Designing a nanobody against ribonuclease HII

The target is ribonuclease HII from a Candidatus Saccharibacteria bacterium.

Target sequence: MRLENSLRRDGKLFVCGIDEVGRGCLAGPLVAAAVILPANWRKPLKDSKLLSAQMREELNEYILEKSLASGIGWVDNFDVDELGLTQSVRLAYMRALEDMNSGFSIAVIDGNYNYLDDFEVAQTLIKADQKVSCVAAASIIAKVARDKYMSKQSEIHPEYDFIKNVGYGTKKHREALMNNGLTSLHRKSFCKAFL

Starting nanobody (VHH) sequence: QVQLQESGGGSVQPGGSLTLSCAASGYTDSIKAMGWFRQAPGKENEGVAAIEIKSGSTTYADSVKGRFTISRDNAKDTVYLRMNSLKPEDTAIYYCASLQINVRPPFSGLYWGQGTQVTVSS

Predicted structure:
Amino acid sequence: MRLENSLRRDGKLFVCGIDEVGRGCLAGPLVAAAVILPANWRKPLKDSKLLSAQMREELNEYILEKSLASGIGWVDNFDVDELGLTQSVRLAYMRALEDMNSGFSIAVIDGNYNYLDDFEVAQTLIKADQKVSCVAAASIIAKVARDKYMSKQSEIHPEYDFIKNVGYGTKKHREALMNNGLTSLHRKSFCKAFL
Amino acid sequence: QVQLQESGGGSVQPGGSLTLSCAASGYTDSIKAMGWFRQAPGKENEGVAAIEIKSGSTTYADSVKGRFTISRDNAKDTVYLRMNSLKPEDTAIYYCASLQINVRPPFSGLYWGQGTQVTVSS
């Protein structure tokens, strides 16, 4: 809460964290989330990627119950191919904010690129998912939603190991591409080097 | 929709006190937090204090901490800003605002009241 509390003391009373999952995947959607946490938030959220899937799911439910506002934005693999990665992340962020359907004082974006740079109330912070509770919360929500989607897709496309790789280009995933070709979930523009 | 009406502004001498109130009416069940913001002449809008409806947790800008107190009357859907030890720098239009869900907002916007003038004459 250090950055959120500093922003609040500077008069930015409602801090929104934004993050996405699935940028580098060969398959599946890009998912973003936006979260406003209560000022008295004390639950540790950093290092959520080290948690078991069950623990991360429990944190997800807690965040959704206790947050002041939250939203999720989806951009499918076809749109990622059509729009390119930068515009797809921007679209996912906008959809997350629309789904949150709430105002805010400032948005904090994970990383060093401001995908909302035509909006005057957003800033970036490198490793914000490790430093800022509302960004860590957004990271958890986006990851749980995307992983659940990819788990369901693994039942339809069992050859690609989606249950484990969730669409990322692991060795098993790349071998499956060479052996079986693309599915309707694959980002064709990302996969050319592996065919 | 939620409607916000501020009252209690006025003129005071330095060191004086005022209490602002903000009554919320309409669809108030969607309100998650309420706060006070101010805009001094030639300055950007800044948050002053906020209170979260469910927890009662309060937040203050450093410029007012220790001098201003935000509180809430649950029965009246009303928040108050008690301002003590007022300084000429506190001269501004004070706006009540609410954080709501399930309402179509601008991305960076809050729902605002009409504002009430506070003047601290030096």

The site on the target spans helix residues such as Arg9, Leu97 and Glu98, strand residues such as Phe14, Ile36 and Leu68, and loops that include Leu13, Pro38 to Asn40, and Asn101 to Ser105. Numbering runs sequentially along each chain, with no antibody scheme applied.

All structures and binding effects here come from computation, and none is measured. Every mutation is in the binder, and each variant is compared with the parent sequence, meaning the best design up to that point.

1. What happens with E52K in CDR2 and G109V in CDR3? Result: Computed binding goes down sharply. In the parent, binder Glu52 rests against target Pro38 and hydrogen-bonds to the Ala39 backbone, while binder Gly109 only grazes the target. The variant cannot be placed reliably. Reversing the charge may break that hydrogen bond, but the two mutations cannot be judged separately.

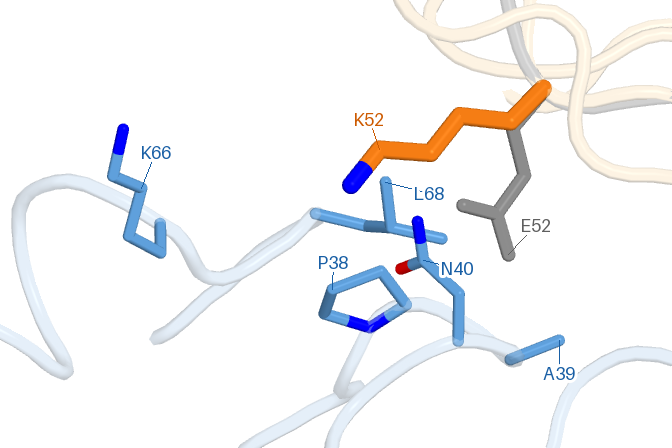
E52K near target Pro38, Ala39 and Leu68, overlaid on the parent's pose, with the old side chain gray, the new one orange and target residues blue. Throughout, dashed lines are the polar contacts of just the one model drawn; some don't hold up in repeat predictions, and the text doesn't count them.

2. How do A50V and S57Y in CDR2 fare with I101F in CDR3? Result: Computed binding goes down. Binder Ala50 originally sits against target Leu13 and Phe14, binder Ser57 meets target Asn40, and binder Ile101 brushes target Asn101. All three replacements are larger, so crowding is plausible, but there is no dependable model to show where.

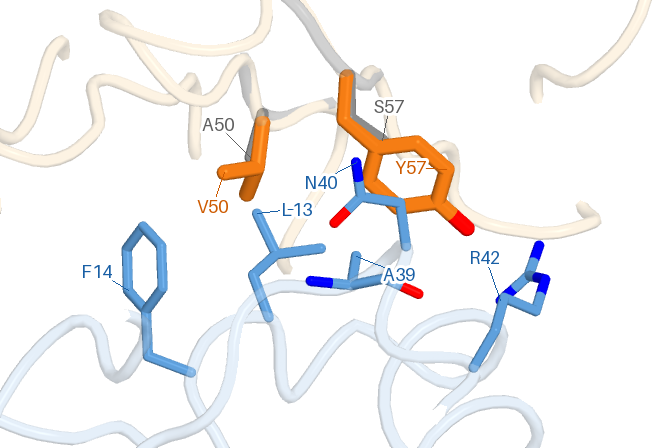
A50V and S57Y overlaid on the parent's pose, near target Leu13, Phe14 and Asn40.

3. What does L99Y in CDR3 do? Result: There is a steep fall in computed binding. The parent's Leu99 lies against target Phe14 and Leu68, and with tyrosine the binding position becomes uncertain. A long, rigid ring with a polar tip probably fits this hydrophobic spot less well than leucine.

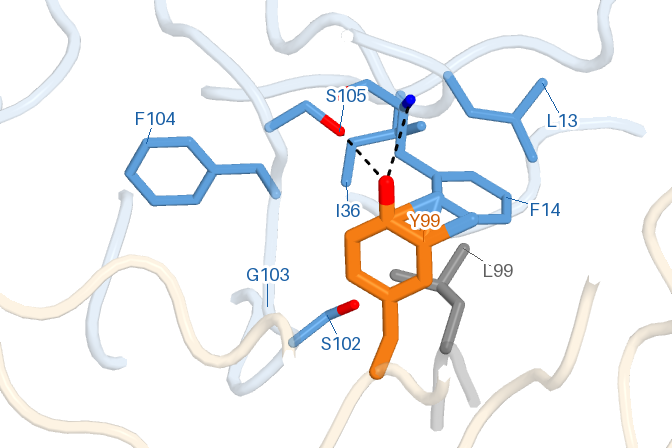
L99Y with target residues including Phe14, Ile36 and Gly103.

4. What follows from F107I and S108G in CDR3? Result: Computed binding goes up sharply, and this variant becomes the parent. Binder Phe107 touches target Leu97, Glu98, Phe104 and Phe119, whereas Ile107 keeps Phe119 and meets Met94 and Glu120. Binder residue 108 trades contact with target Val121 for a backbone hydrogen bond to Glu120. Binder Arg104 also gains a salt bridge to target Glu98, and binder Leu110 reaches target Phe104. A smaller hydrophobic side chain beside a flexible glycine may let the loop settle better, though neither mutation is tested alone.

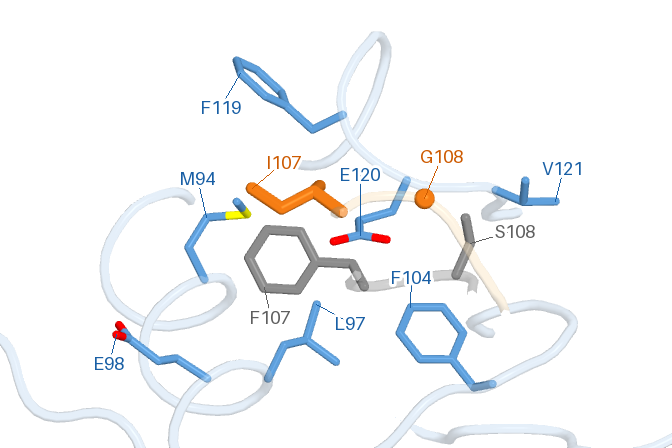
F107I and S108G near target Met94, Leu97, Glu98, Phe119 and Glu120.

5. What is the effect of L110V in CDR3? Result: Computed binding goes down a long way. Binder Leu110 covers target Phe14, Gly103 and Phe104, but the valine variant has no trustworthy placement. Valine is also hydrophobic, so its shorter reach and branching near the backbone are the likely problems.

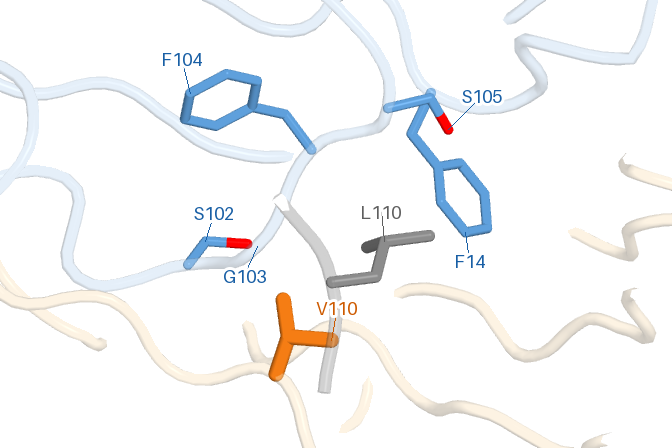
L110V overlaid on the parent's pose, beside target Phe14, Gly103 and Phe104.

6. How does I101V in CDR3 compare? Result: Computed binding goes up, and the mutation is kept. Binder Ile101 only skims target Asn101, while the smaller valine nestles against target Ala69. Binder Gln100 gains a backbone hydrogen bond to target Ser102, although binder Arg104 loses its salt bridge and binder Pro105 leaves that serine. Removing one methyl group seems to allow a better fit.

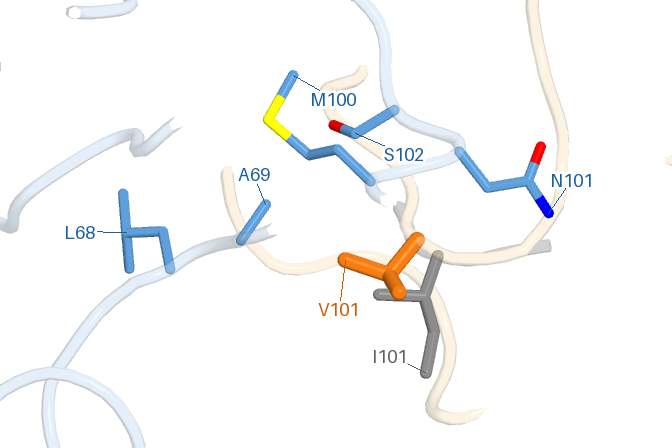
I101V near target Leu68, Ala69, Asn101 and Ser102.

7. What comes of Q100N, N102G and G109S, all in CDR3? Result: Computed binding goes up, and all three pass into the parent sequence. Binder residues 100 and 102 keep their backbone hydrogen bonds to target Ser102 and Asn101, respectively. The backbone bond to target Phe104 moves from binder residue 109 to Gly108, leaving Ser109 just grazing target Gly103. Binder Ile107 adds contacts with target Leu97 and Glu98. This suggests a better-seated loop, with no single mutation shown to be responsible.

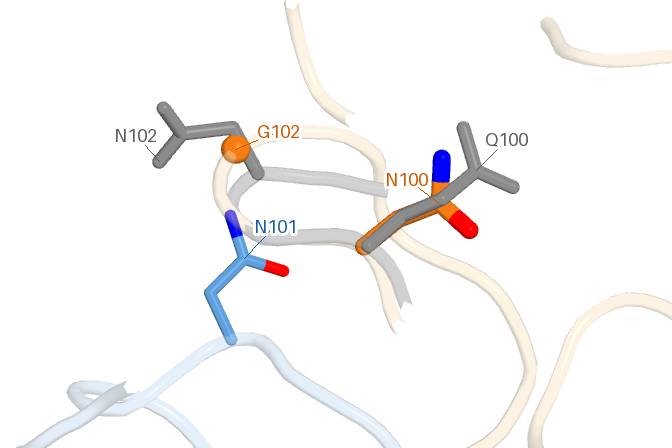
Q100N and N102G beside target Asn101.

8. What does E52D in CDR2 change? Result: Computed binding goes down. Both glutamate and aspartate touch target Pro38 and Leu68 and hydrogen-bond to the Ala39 backbone, so the contacts do not explain the loss. The shorter side chain may make the same bond with poorer geometry.

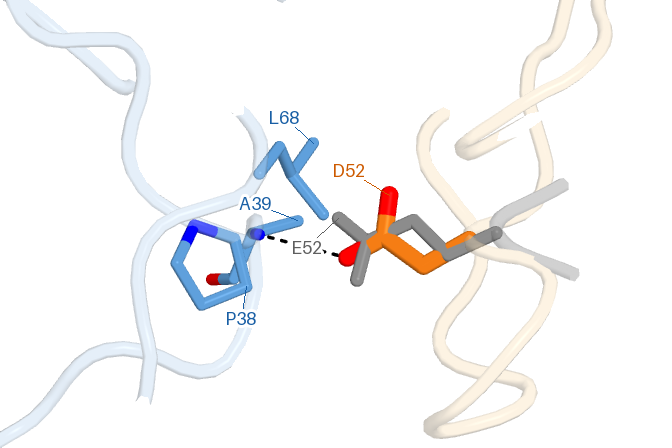
E52D with target Pro38, Ala39 and Leu68.

9. How does T59V in CDR2 fare with L99E and G102E in CDR3? Result: Computed binding goes down steeply, and no reliable complex emerges. In the parent, Thr59 leans on target Arg8, Gly102 pairs its backbone with target Asn101, and Leu99 fits among target Phe14, Ile36, Leu68 and Gly103. Burying a charge among those nonpolar residues is a likely cost, though the other mutations may contribute.

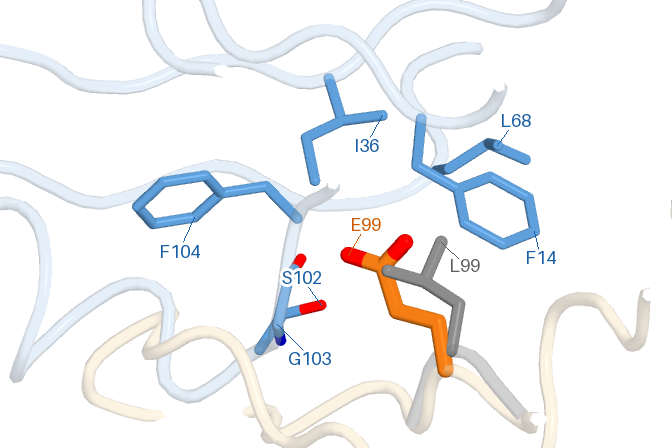
L99E overlaid on the parent's pose, among target Phe14, Ile36, Leu68 and Gly103.

10. What happens with L110W in CDR3? Result: The drop in computed binding is large. Tryptophan keeps leucine's contacts with target Phe14 and Gly103, and binder Pro105 gains one with target Asn101. However, binder Phe37 loses target Phe14, and the backbone bonds from binder Asn100 and Gly108 disappear. The bulky ring appears to hold its place by displacing its neighbors.

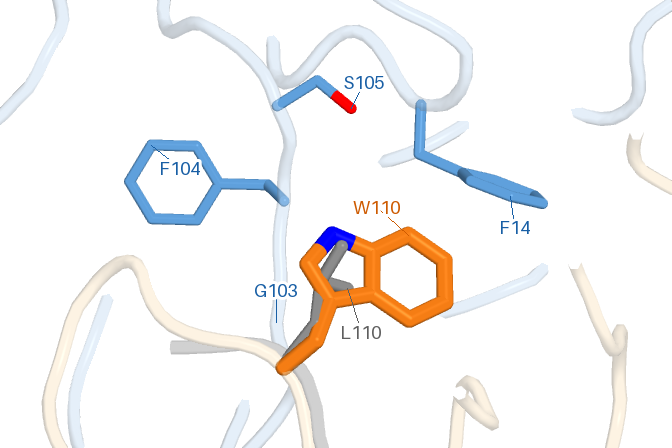
L110W beside target Phe14, Gly103, Phe104 and Ser105.

11. What follows from T59R in CDR2 and S109D in CDR3? Result: Computed binding goes down markedly. Binder Thr59 rests on target Arg8. Arginine in its place reaches target Leu13, Phe14 and Ala39 and hydrogen-bonds to the Leu13 backbone, but brings a positive charge close to Arg8. Repulsion may outweigh the added contacts. Binder Asp109, like serine, hardly meets target Gly103, yet its charge could also play a part.

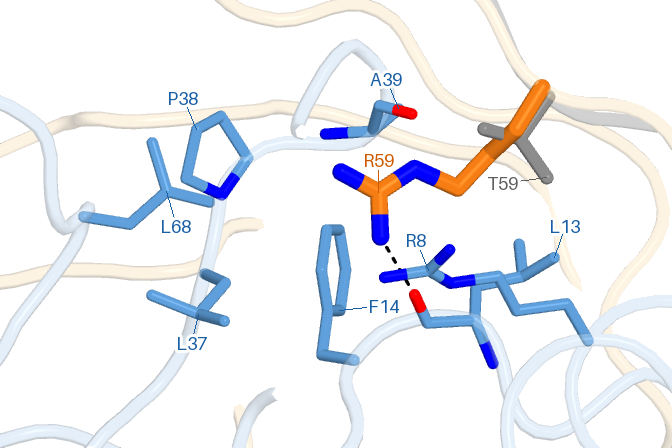
T59R near target Arg8, Leu13, Phe14 and Ala39.

12. What is the effect of L110H in CDR3? Result: Computed binding goes down sharply. Histidine gives up leucine's contacts with target Phe14 and Gly103 and only brushes target Phe104. Binder Leu99 loses target Gly103, binder Val101 loses target Ala69, and binder Gly108 loses its backbone bond. A polar ring seems a poor substitute here, with effects that spread along the loop.

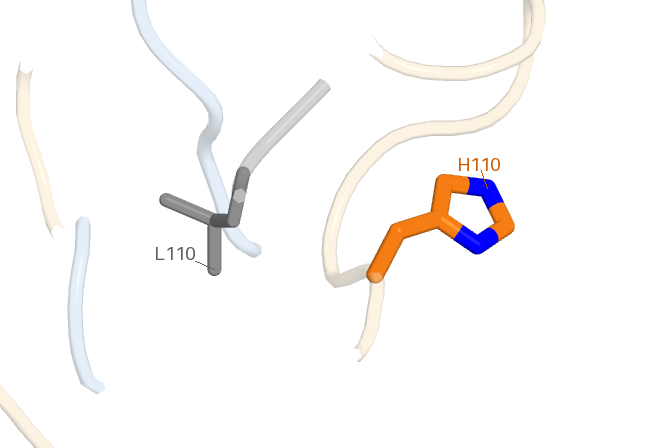
L110H, with the parent overlaid on the variant's pose and no target residue near enough to draw.

13. How do L99K and S109D in CDR3 perform? Result: A large decline in computed binding comes with an uncertain placement. Binder Ser109 has little contact to lose, while Leu99 sits in the hydrophobic cluster around target Phe14. Lysine's charge probably suits that cluster poorly, but S109D, also present in variant 11, cannot be ruled out.

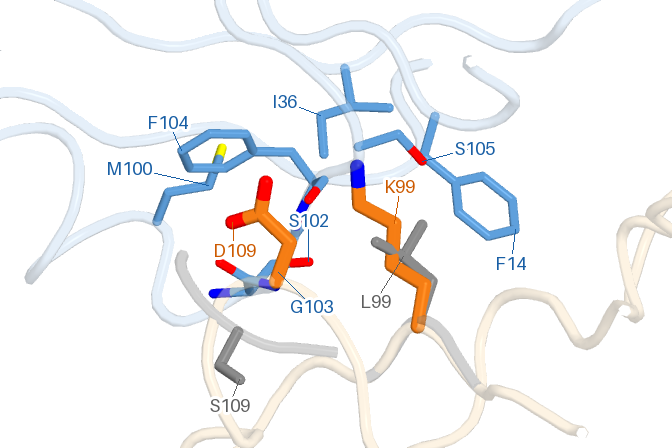
L99K and S109D overlaid on the parent's pose, near target Phe14, Ile36 and Gly103.

14. What comes of K32Y in CDR1 and G108F in CDR3? Result: Computed binding goes down heavily, and the model settles on no clear arrangement. The parent's Lys32 only skims target Leu68, while its Gly108 makes a backbone hydrogen bond with target Phe104. Phenylalanine could obstruct that close approach or restrict the loop's shape, though its effect is not separated from tyrosine's.

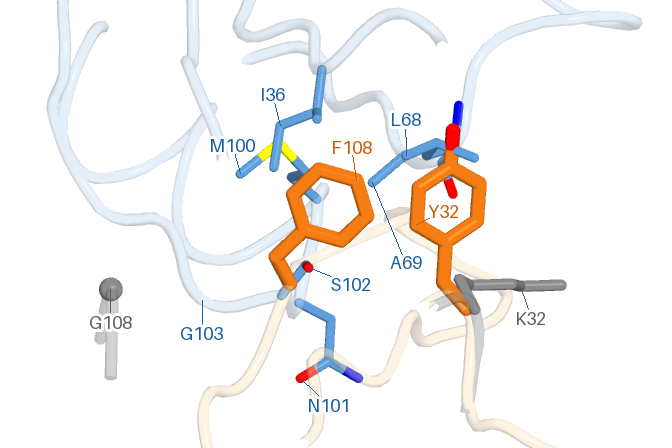
G108F and K32Y overlaid on the parent's pose, near target Leu68, Ala69 and Gly103.

15. What do N100P and R104Q in CDR3 do? Result: Computed binding stays about level, and the parent is retained. Binder Pro100 loses asparagine's backbone bond to target Ser102 and touches its surroundings only lightly. Binder residue 104 is peripheral as either arginine or glutamine. Binder Lys32 gains contact with target Leu68 and a hydrogen bond to the Ser67 backbone. These gains may offset the losses, which include the salt bridge from binder Asp62 to target Arg9 and one contact each for binder Glu52 and Leu99.

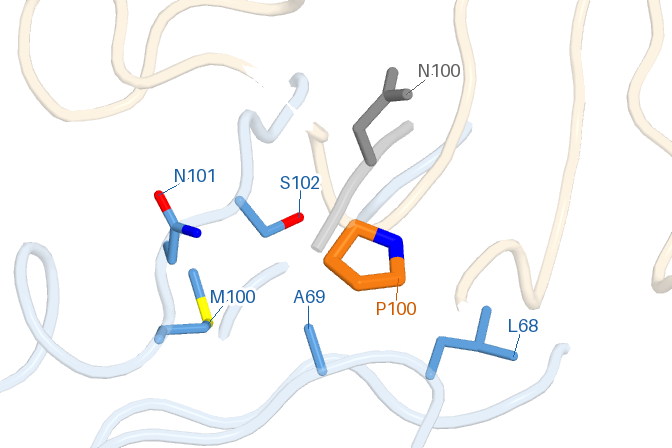
N100P near target Leu68, Ala69, Asn101 and Ser102.

16. How does L99R in CDR3 fare? Result: Computed binding goes down steeply. The parent's leucine contacts target Phe14, Ile36, Leu68 and Gly103, while the arginine variant finds no convincing position. Together with the tyrosine, glutamate and lysine variants, this suggests that the spot favors a compact, nonpolar side chain.

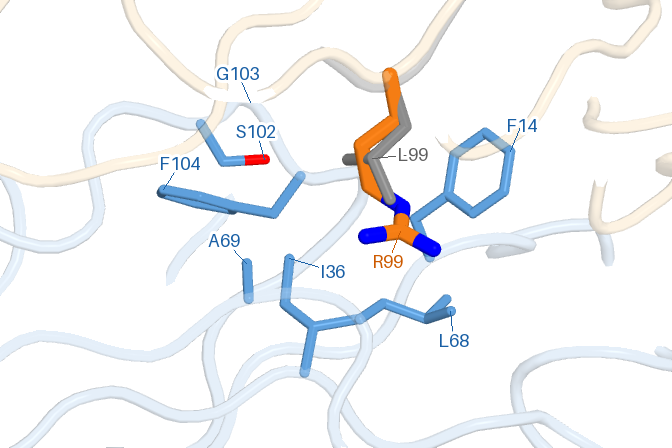
L99R overlaid on the parent's pose, among target Phe14, Ile36, Leu68 and Gly103.

17. What does L110T in CDR3 change? Result: Again computed binding goes down by a wide margin. Threonine loses leucine's contact with target Phe14 and merely grazes Gly103 and Phe104. Binder Ile107 loses target Glu98, and binder Gly108 loses its backbone bond. Like valine, threonine is probably too short, and it is more polar as well.

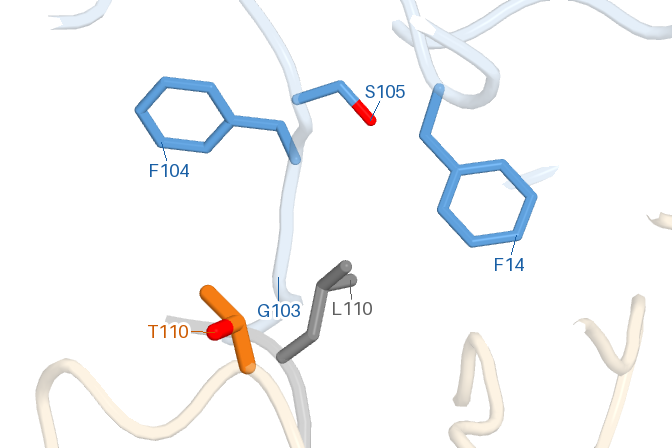
L110T beside target Phe14, Gly103, Phe104 and Ser105.

18. What happens with K32L in CDR1 and L110Y in CDR3? Result: Computed binding goes down sharply. Binder residue 32 remains at the fringe. Binder Tyr110 keeps target Phe14, drops Gly103 and hydrogen-bonds to both the backbone and side chain of Ser105. Meanwhile binder Phe37, Val101 and Ile107 lose target Phe14, Ala69 and Leu97, respectively. The resemblance to L110W suggests crowding by the ring, although K32L may contribute.

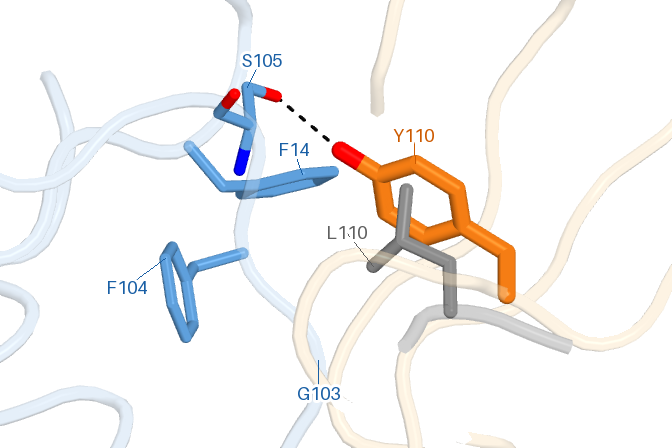
L110Y beside target Phe14, Gly103, Phe104 and Ser105.

The best design overall is variant 7, which carries Q100N, I101V, N102G, F107I, S108G and G109S. Its computed binding is far above that of the starting nanobody, and its interface is predicted with confidence.

Final sequence: QVQLQESGGGSVQPGGSLTLSCAASGYTDSIKAMGWFRQAPGKENEGVAAIEIKSGSTTYADSVKGRFTISRDNAKDTVYLRMNSLKPEDTAIYYCASLNVGVRPPIGSLYWGQGTQVTVSS

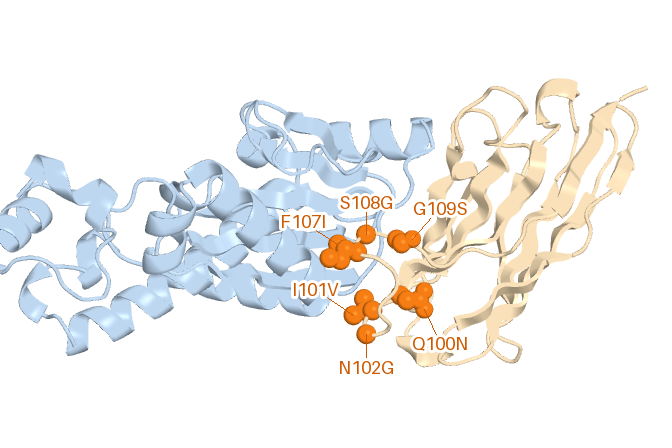
The final complex, with the target pale blue, the binder pale orange and the side chains that differ from the start shown as orange spheres.

What does this target want from a binder? The predictions favor a close hydrophobic fit around target Phe14, supplied by binder Ala33, Phe37, Ala50, Leu99 and Leu110. Leucine is preferred over every alternative tried at 99 and 110. Along CDR3, the favored design has valine at 101 against target Ala69, isoleucine at 107 against target Leu97, Glu98 and Phe119, and glycines at 102 and 108, whose backbones pair with target Asn101 and Phe104. Apart from the valine, these choices are supported only in combination.

Among the polar contacts, the predictions favor glutamate at binder position 52, bonded to the target's Ala39 backbone. The best design also keeps Thr59 against target Arg8, Asp62 paired with target Arg9, and a backbone bond from framework Gly47 to target Gly11. Binder positions 100 and 104 appear more tolerant. The predictions argue against charge or an aromatic ring at 99, shorter or ring-shaped side chains at 110, and aspartate at 52, and more tentatively against bulk at 108 or a positive charge beside target Arg8.